Shaping a minibinder against a SpoIIAA-like protein

The binder covered a mostly helical face of the target, a SpoIIAA-like protein from Pedobacter. Helices and a few strands contributed aromatic and aliphatic side chains to this surface, with polar and positively charged groups among them.

Target sequence: MINHTCTDLFYPLNISLSYGQVSPEDYLRVLSHYGKWLDREQPYALLNIRNEASFENTPGLGKMAKGWMQKYLPLLQQYEQGIALVVPESRYEKVCKTNFEEISAGACKVFIHTDEALAWLAEGGLKSLEGFNKWKAVKEYLKINSYE

Starting binder, 67 residues in three helices: MSLTKDEVLEILEKKGEKLKESPGVISMFILFAVLARMYKFIMSTDLKEDDKDELIDFLYDIYEEVQ

Folding the sequences together gives this model.
């Protein structure tokens, strides 16, 4: 079963669904997809949706990404324009304690509801999403791929 | 008004401490976005390239500690 998926089908809006505890195999696969997004060298925004089970810790993953970060951090700062993160209501208060919107200078924002995240992406002044007209298709994709 | 290496490091350490306060809640995606902004900040300074390289190495250390 594939619980952690990435798609650029709706580029310049990239989508990552983080369902379930991440395994080392999932982590490396997600990094590979992420690297392919950055290898395009074109601006994009990211929607990430997490379910409750994704908050279960998998120790030791950080060491697996060192080489990836050395290669891709310059591209990240250049091409990833913003992230909307959707989390379960039960996790919202704890996630918001860090105030990622402030720390990221407005590049990241946390939501409970997918519709709010999509509205923020549409209204947020992200140049990559100016004129983006696939919102209906994105909503349909998210409905089909919702975690029960 | 140029920042010294130590002043830049202090700013990065403060942000890194905030990230470490929330174990288990930070996705890799959010962490990457935050570290990318810190990278951009380092590169915007007029510090020597060797000093920038050391500060960037500190970002990699933050990532390992948080993940």
């Amino acid at each position: 079963m594939i619980n952690h998926t990435c798609t650029d089908l709706f580029y310049p809006l990239n989508i990552s669904l983080s369902y379930g505890q991440v395994s080392p195999e999932d982590y490396l696969r997600v990094l590979s997809h992420y690297g392919k997004w950055l290898d395009r060298e074109q601006p994009y925004a990211l929607l990430n949706i997490r379910n409750e089970a994704s908050f279960e810790n998998t120790p030791g993953l950080g060491k697996m990404a060192k080489g990836w970060m050395q290669k891709y951090l310059p591209l990240l700062q250049q091409y990833e324009q913003g992230i909307a993160l959707v989390v379960p209501e039960s996790r919202y208060e704890k996630v918001c304690k860090t105030n990622f919107e402030e720390i990221s200078a407005g590049a990241c924002k946390v939501f409970i509801h997918t519709d709010e995240a999509l509205a923020w992406l549409a209204e947020g002044g992200l140049k990559s999403l100016e004129g983006f007209n696939k919102w209906k298709a994105v909503k349909e994709y998210l409905k089909i791929n919702s975690y029960e | 008004m140029s920042l010294t290496k130590d002043e830049v490091l202090e700013i990065l350490e403060k942000k890194g401490e905030k990230l470490k306060e929330s174990p288990g809640v930070i996705s890799m995606f959010i962490l990457f976005a935050v570290l990318a902004r810190m990278y951009k900040f380092i590169m915007s300074t007029d510090l020597k390239e060797d000093d920038k390289d050391e500060l960037i190495d500190f970002l990699y250390d933050i990532y390992e500690e948080v993940q």

All structures and binding effects described here were predicted by computation, and none was measured in a laboratory.

The binder's second helix made most of the contacts, helped by the preceding loop and the other helices. Each mutant was built on the best design so far, called the reference, and compared with it; initially this was the starting binder. Replaced residues always belong to the binder, and the partners they touch to the target.

The first mutant was V25R+A33V+Y39H. V25 lay against target K94 and V95, its backbone hydrogen-bonded to R50; A33 touched I83, and Y39 covered L73, P74 and Q77. The combination was predicted to diminish binding. R25 kept only the backbone bond, V33 added C108, and H39 lost P74. Arginine may have been unwelcome near the positive K94, though its effect was not isolated.

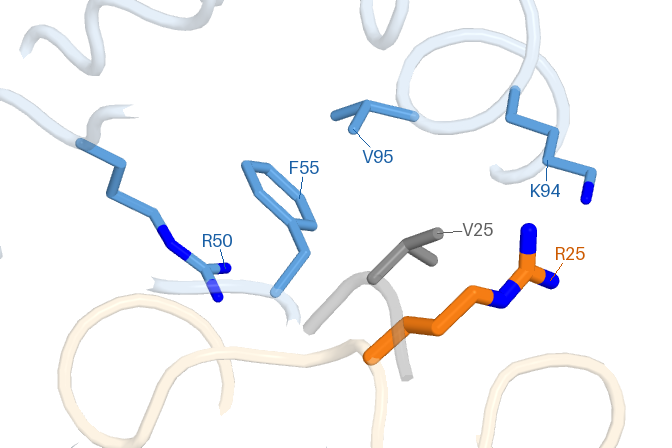
V25R beside target R50, F55, K94 and V95, with the old side chain gray, the new one orange and target residues blue. Each close-up shows one of several predicted models, with close polar atoms joined by dashes; a bond that most other predictions lack is treated as absent in the text.

In I30L+F32W+Y63W, I30 had contacted target L85, F100 and C108, while F32 sat among L31, Y34, W68, M69 and L76. Y63 had hydrogen-bonded to Y27 and touched G62, A65 and M69. Predicted binding diminished. L30 kept its partners, but W32 lost M69 and L76, and W63 bonded to the G62 backbone instead of Y27. The larger rings perhaps fitted less well.

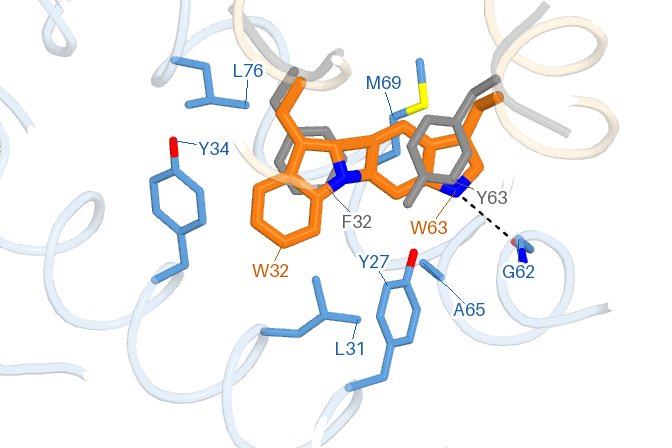
F32W and Y63W with target Y27, L31, Y34, G62, M69 and L76.

F29Y+Y63F added a hydroxyl to F29, which lay among target S16, V30, Y34, L46 and N48, and removed the one linking Y63 to target Y27. Predicted binding was essentially unchanged. Both rings kept their packing, the Y27 bond disappeared, and the backbone of binder G24 bonded to R50. The hydroxyl at 63 seemed dispensable, unless the other changes compensated.

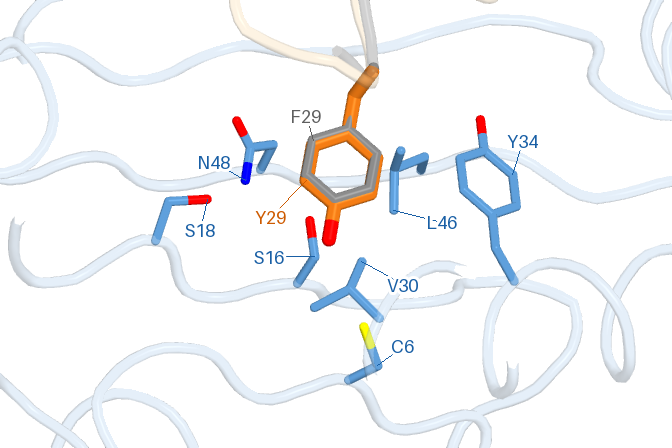
F29Y among target S16, V30, Y34, L46 and N48.

G24M+A36L enlarged two small residues: G24 grazed target R50 and F55, and A36 rested against L76 and Q77. This was predicted to diminish binding greatly. M24 only brushed F55 and L36 kept its partners, but binder I30, A33 and L35 lost C108, I83 and M69, respectively. Leucine may have propped the helix away from the target.

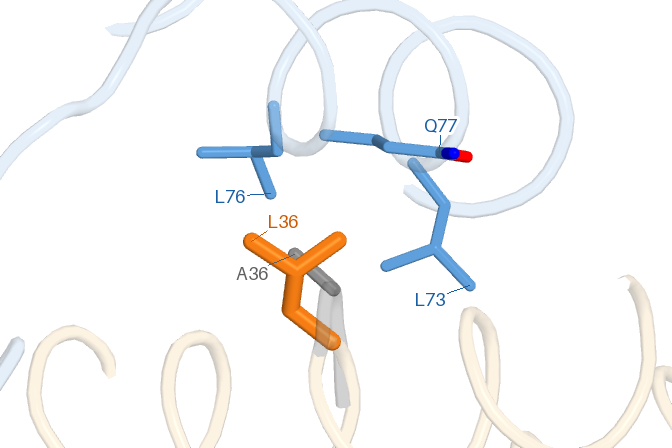
A36L beside target L73, L76 and Q77.

F29P+A36G removed the ring that reached target S16 and V30 and the methyl facing L76 and Q77. Binding was predicted to diminish. P29 retained Y34, L46 and N48, while G36 hardly met the target. New hydrogen bonds from binder G24 to R50 and S27 to N48 apparently could not offset the lost packing, but either replacement could have been responsible.

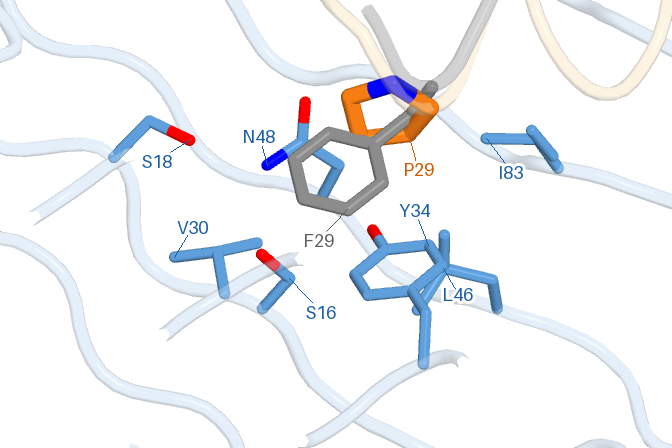
F29P with target S16, V30, Y34, L46 and N48.

Next came L19S+F32Q+L35F. L19 had touched target F100, F32 had occupied the pocket around Y34 and W68, and L35 had met M69. Predicted binding diminished sharply. S19 made no lasting contact, Q32 lost L31, and F35 stayed on M69. A polar amide in a hydrophobic pocket was plausibly costly, despite new salt bridges from binder D61 and E64 to target K66.

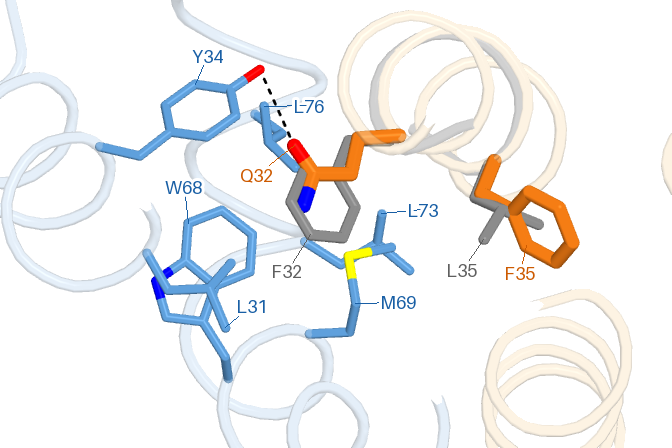
F32Q and L35F with target L31, Y34, W68, M69 and L76.

K15V+F29W+A36Y altered a lysine that skimmed target I103, the ring beside L46 and N48, and the alanine against L76 and Q77. It was predicted to diminish binding greatly. V15 remained marginal, yet W29 added C6 and W37, and Y36 bonded to the E80 backbone. These gains did not explain the result; crowding by the larger side chains was one possibility.

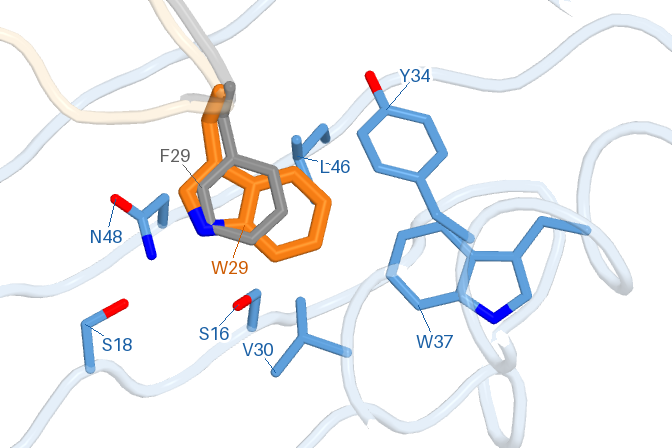
F29W among target S16, V30, Y34, W37, L46 and N48.

In F29S+L59F, the same F29 ring was replaced together with L59, which only just reached target L73. Computed binding diminished steeply. S29 touched Y34 and hydrogen-bonded to N48 but gave up S16, V30 and L46, and F59 found no stable partner. Serine probably offered too little nonpolar surface, although L59F may have contributed.

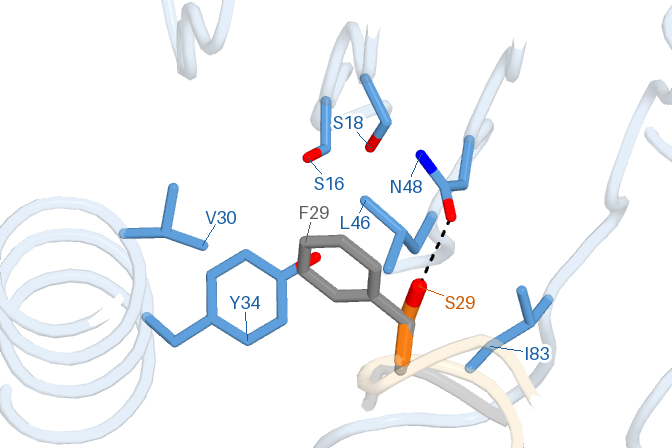
F29S with target S16, V30, Y34, L46 and N48.

L19K+F32L changed the leucine on target F100 and the phenylalanine spanning the pocket from L31 to L76. Binding was predicted to stay about the same. K19 made only glancing contacts, while L32 held Y34, W68 and M69, and the binder's loop gained hydrogen bonds to N48 and R50. The contrast with glutamine suggested that position 32 needed hydrophobicity more than aromaticity.

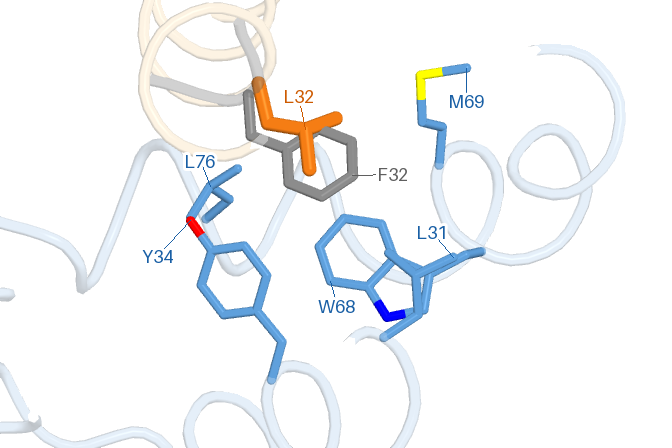
F32L among target L31, Y34, W68, M69 and L76.

K15M+Y39N replaced the lysine near target I103 and the tyrosine over L73, P74 and Q77. Predicted binding hardly moved. M15 had no persistent contact and N39 only brushed L73 and P74, while binder L35 shifted from M69 to L73. The tyrosine's packing therefore appeared replaceable.

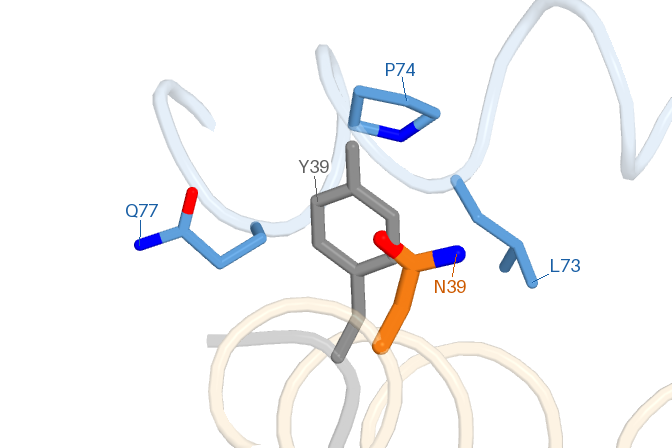
Y39N beside target L73, P74 and Q77.

Before A36P+R37T+Y60F, A36 met target L76 and Q77, R37 met S104, and Y60 met M69 and Q70. The mutant was predicted to diminish binding greatly. P36 added L73, T37 bonded to the I103 backbone and F60 added K66, but the binder shifted position and its F29 lost S16 and V30. Proline lacks a backbone amide hydrogen and may have distorted the middle of the helix.

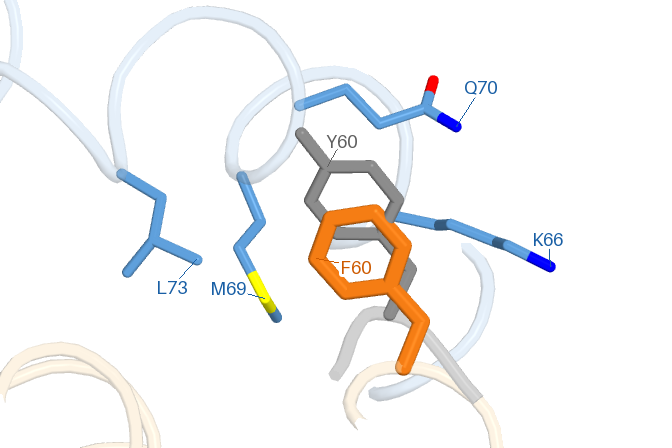
Y60F with target K66, M69, Q70 and L73.

S22G+R37A trimmed a loop serine at the edge of target T98 and the arginine on S104. Predicted binding was comparable, so the starting binder remained the reference. G22 still grazed T98 and A37 still reached S104, while binder V25 moved from K94 and V95 to N57. Arginine's length and charge seemed unnecessary here.

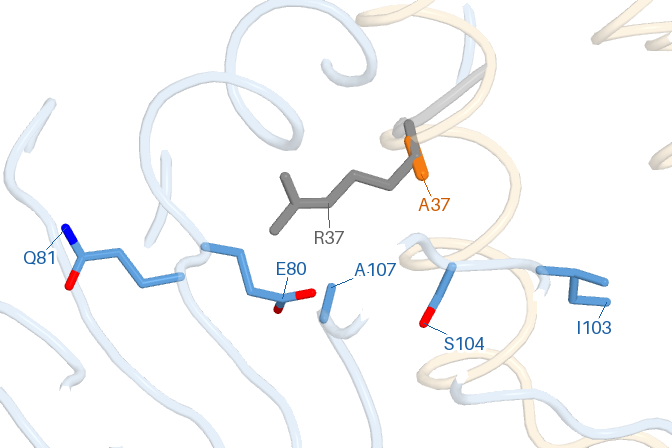
R37A near target E80, I103, S104 and A107.

G24W+L59F put rings at two lightly engaged sites, G24 near target R50 and F55 and L59 near L73. This was predicted to diminish binding. W24 lay against F55, R91 and K94, and F59 scarcely reached L73. The contacts offered no explanation, though the loop may have needed glycine's flexibility.

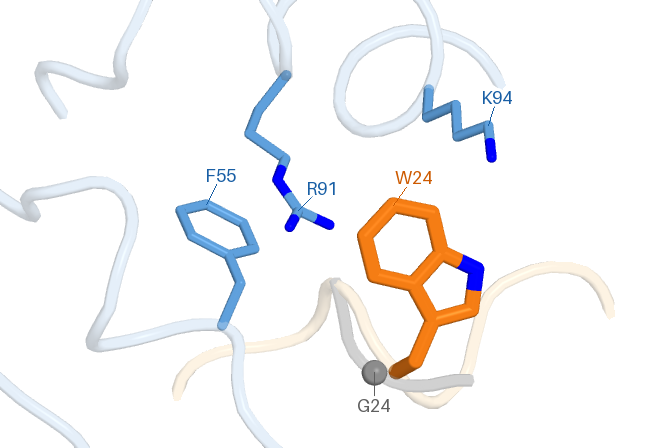
G24W with target F55, R91 and K94.

In M28I+Y63Q, M28 had touched target Y27 and V30, and Y63 had bonded to Y27 while lying over G62, A65 and M69. The pair was predicted to boost binding and became the reference. I28 added L31; Q63 kept M69 and bonded to the G62 backbone. Binder Q67 now bonded to Y27, and G24 to R50. Either the branched side chain or the rearranged hydrogen bonds could have supplied the gain.

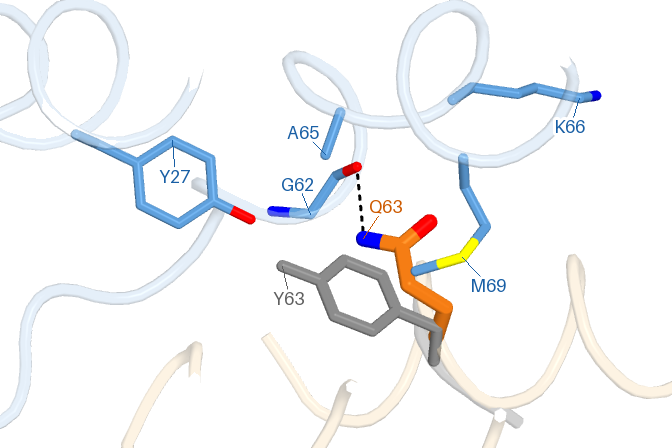
Y63Q beside target Y27, G62, A65 and M69.

V25E+F29P+A33G was made on this reference, where V25 touched target K94, V95 and F100, F29 sat among S16, V30, Y34, L46 and N48, and A33 met I83. It was predicted to boost binding, and all three replacements were carried forward. E25 formed a salt bridge with K94 and added F55, P29 held Y34, L46 and N48, and G33 made only faint contacts. Binder S27 bonded to N48.

Charge pairing was a likely contributor, consistent with the earlier arginine result. Proline is also easier to accommodate near the start of a helix, as here, than in its middle. Since F29P had appeared in a poorer mutant too, its companions seemed to matter.

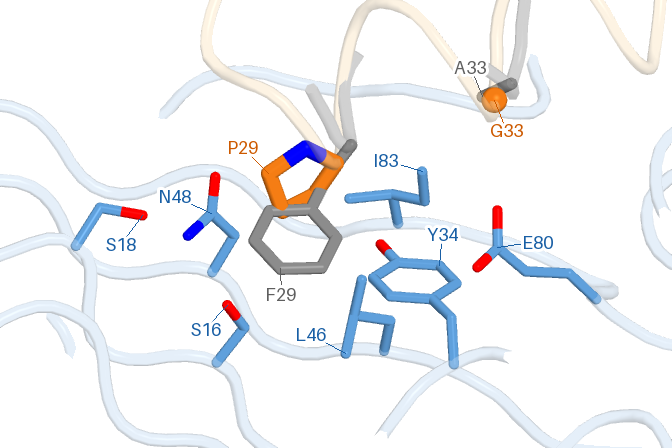
F29P and A33G with target Y34, L46, N48, E80 and I83.

P23N+E25Q+E64D changed a proline that grazed target N57, the glutamate paired with K94, and another glutamate resting on K63. Predicted binding diminished. N23 had no regular partner, Q25 lost the salt bridge and V95, and D64 bonded to the K63 backbone. Because glutamine resembles glutamate in shape, this supported a role for the charge without isolating it.

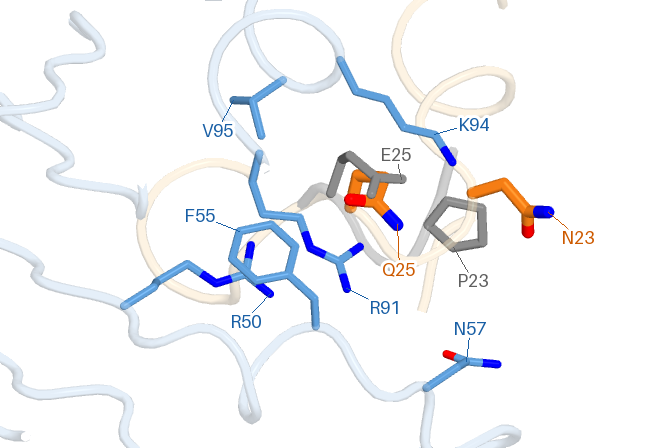
E25Q and P23N with target R50, F55, N57, K94 and V95.

In L19M+K40L+Q63E, L19 had lightly touched target T98 and F100, and K40 had skimmed Q77. Q63, lying on M69, had by now bonded to both Y27 and the G62 backbone. Binding was predicted to diminish greatly. M19 and L40 made little or no contact, and E63 kept the Y27 bond but lost that to G62. Glutamate cannot donate a hydrogen bond to a carbonyl, but neither could the tolerated phenylalanine, so an unpaired charge at the interface was a likelier cost.

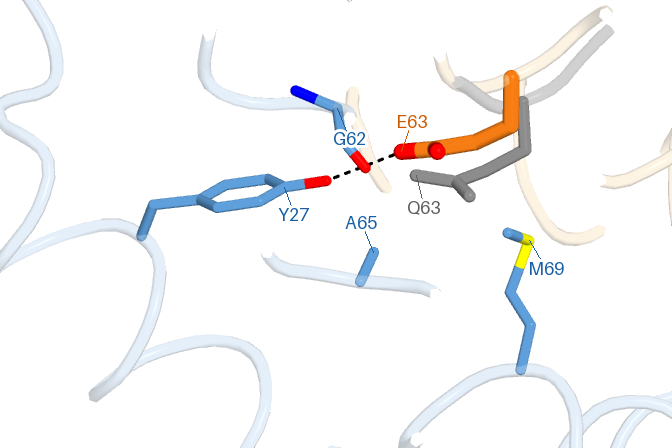
Q63E beside target Y27, G62, A65 and M69.

The best design overall carried V25E+M28I+F29P+A33G+Y63Q, which together were predicted to boost binding greatly over the start.

Final sequence: MSLTKDEVLEILEKKGEKLKESPGEISIPILFGVLARMYKFIMSTDLKEDDKDELIDFLYDIQEEVQ

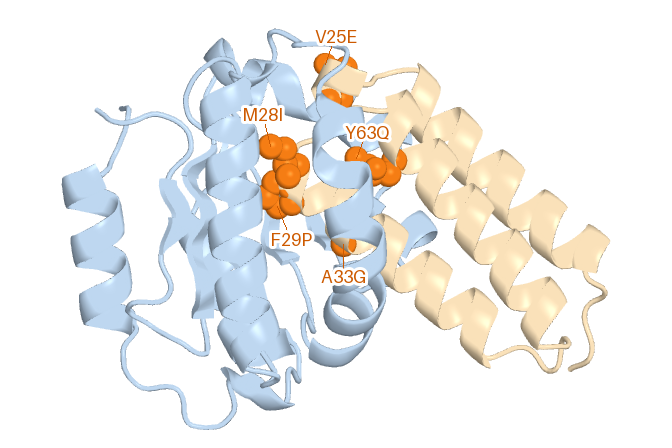
The whole final complex, with the target pale blue, the binder pale orange and side chains that differ from the start as orange spheres.

The predictions favored a hydrophobic second helix of moderate bulk: I28 against target Y27 and V30, I30 against L85, F100 and C108, and phenylalanine or leucine at 32 against Y34, W68 and M69. Binder position 29 accepted proline, phenylalanine or tyrosine, with small residues favored at 33 and alanine at 36. Around this core, they favored glutamate at 25 facing target K94, loop hydrogen bonds to N48 and R50, and neutral glutamine at 63 beside Y27 and G62. Binder positions 37 and 39 appeared more forgiving.

Although replacements always came in groups, the predictions argued against replacing binder G24 or A36, and against tryptophan at 29, 32 or 63, serine at 29, glutamine at 32, phenylalanine at 59, positive charge at 25 and negative charge at 63.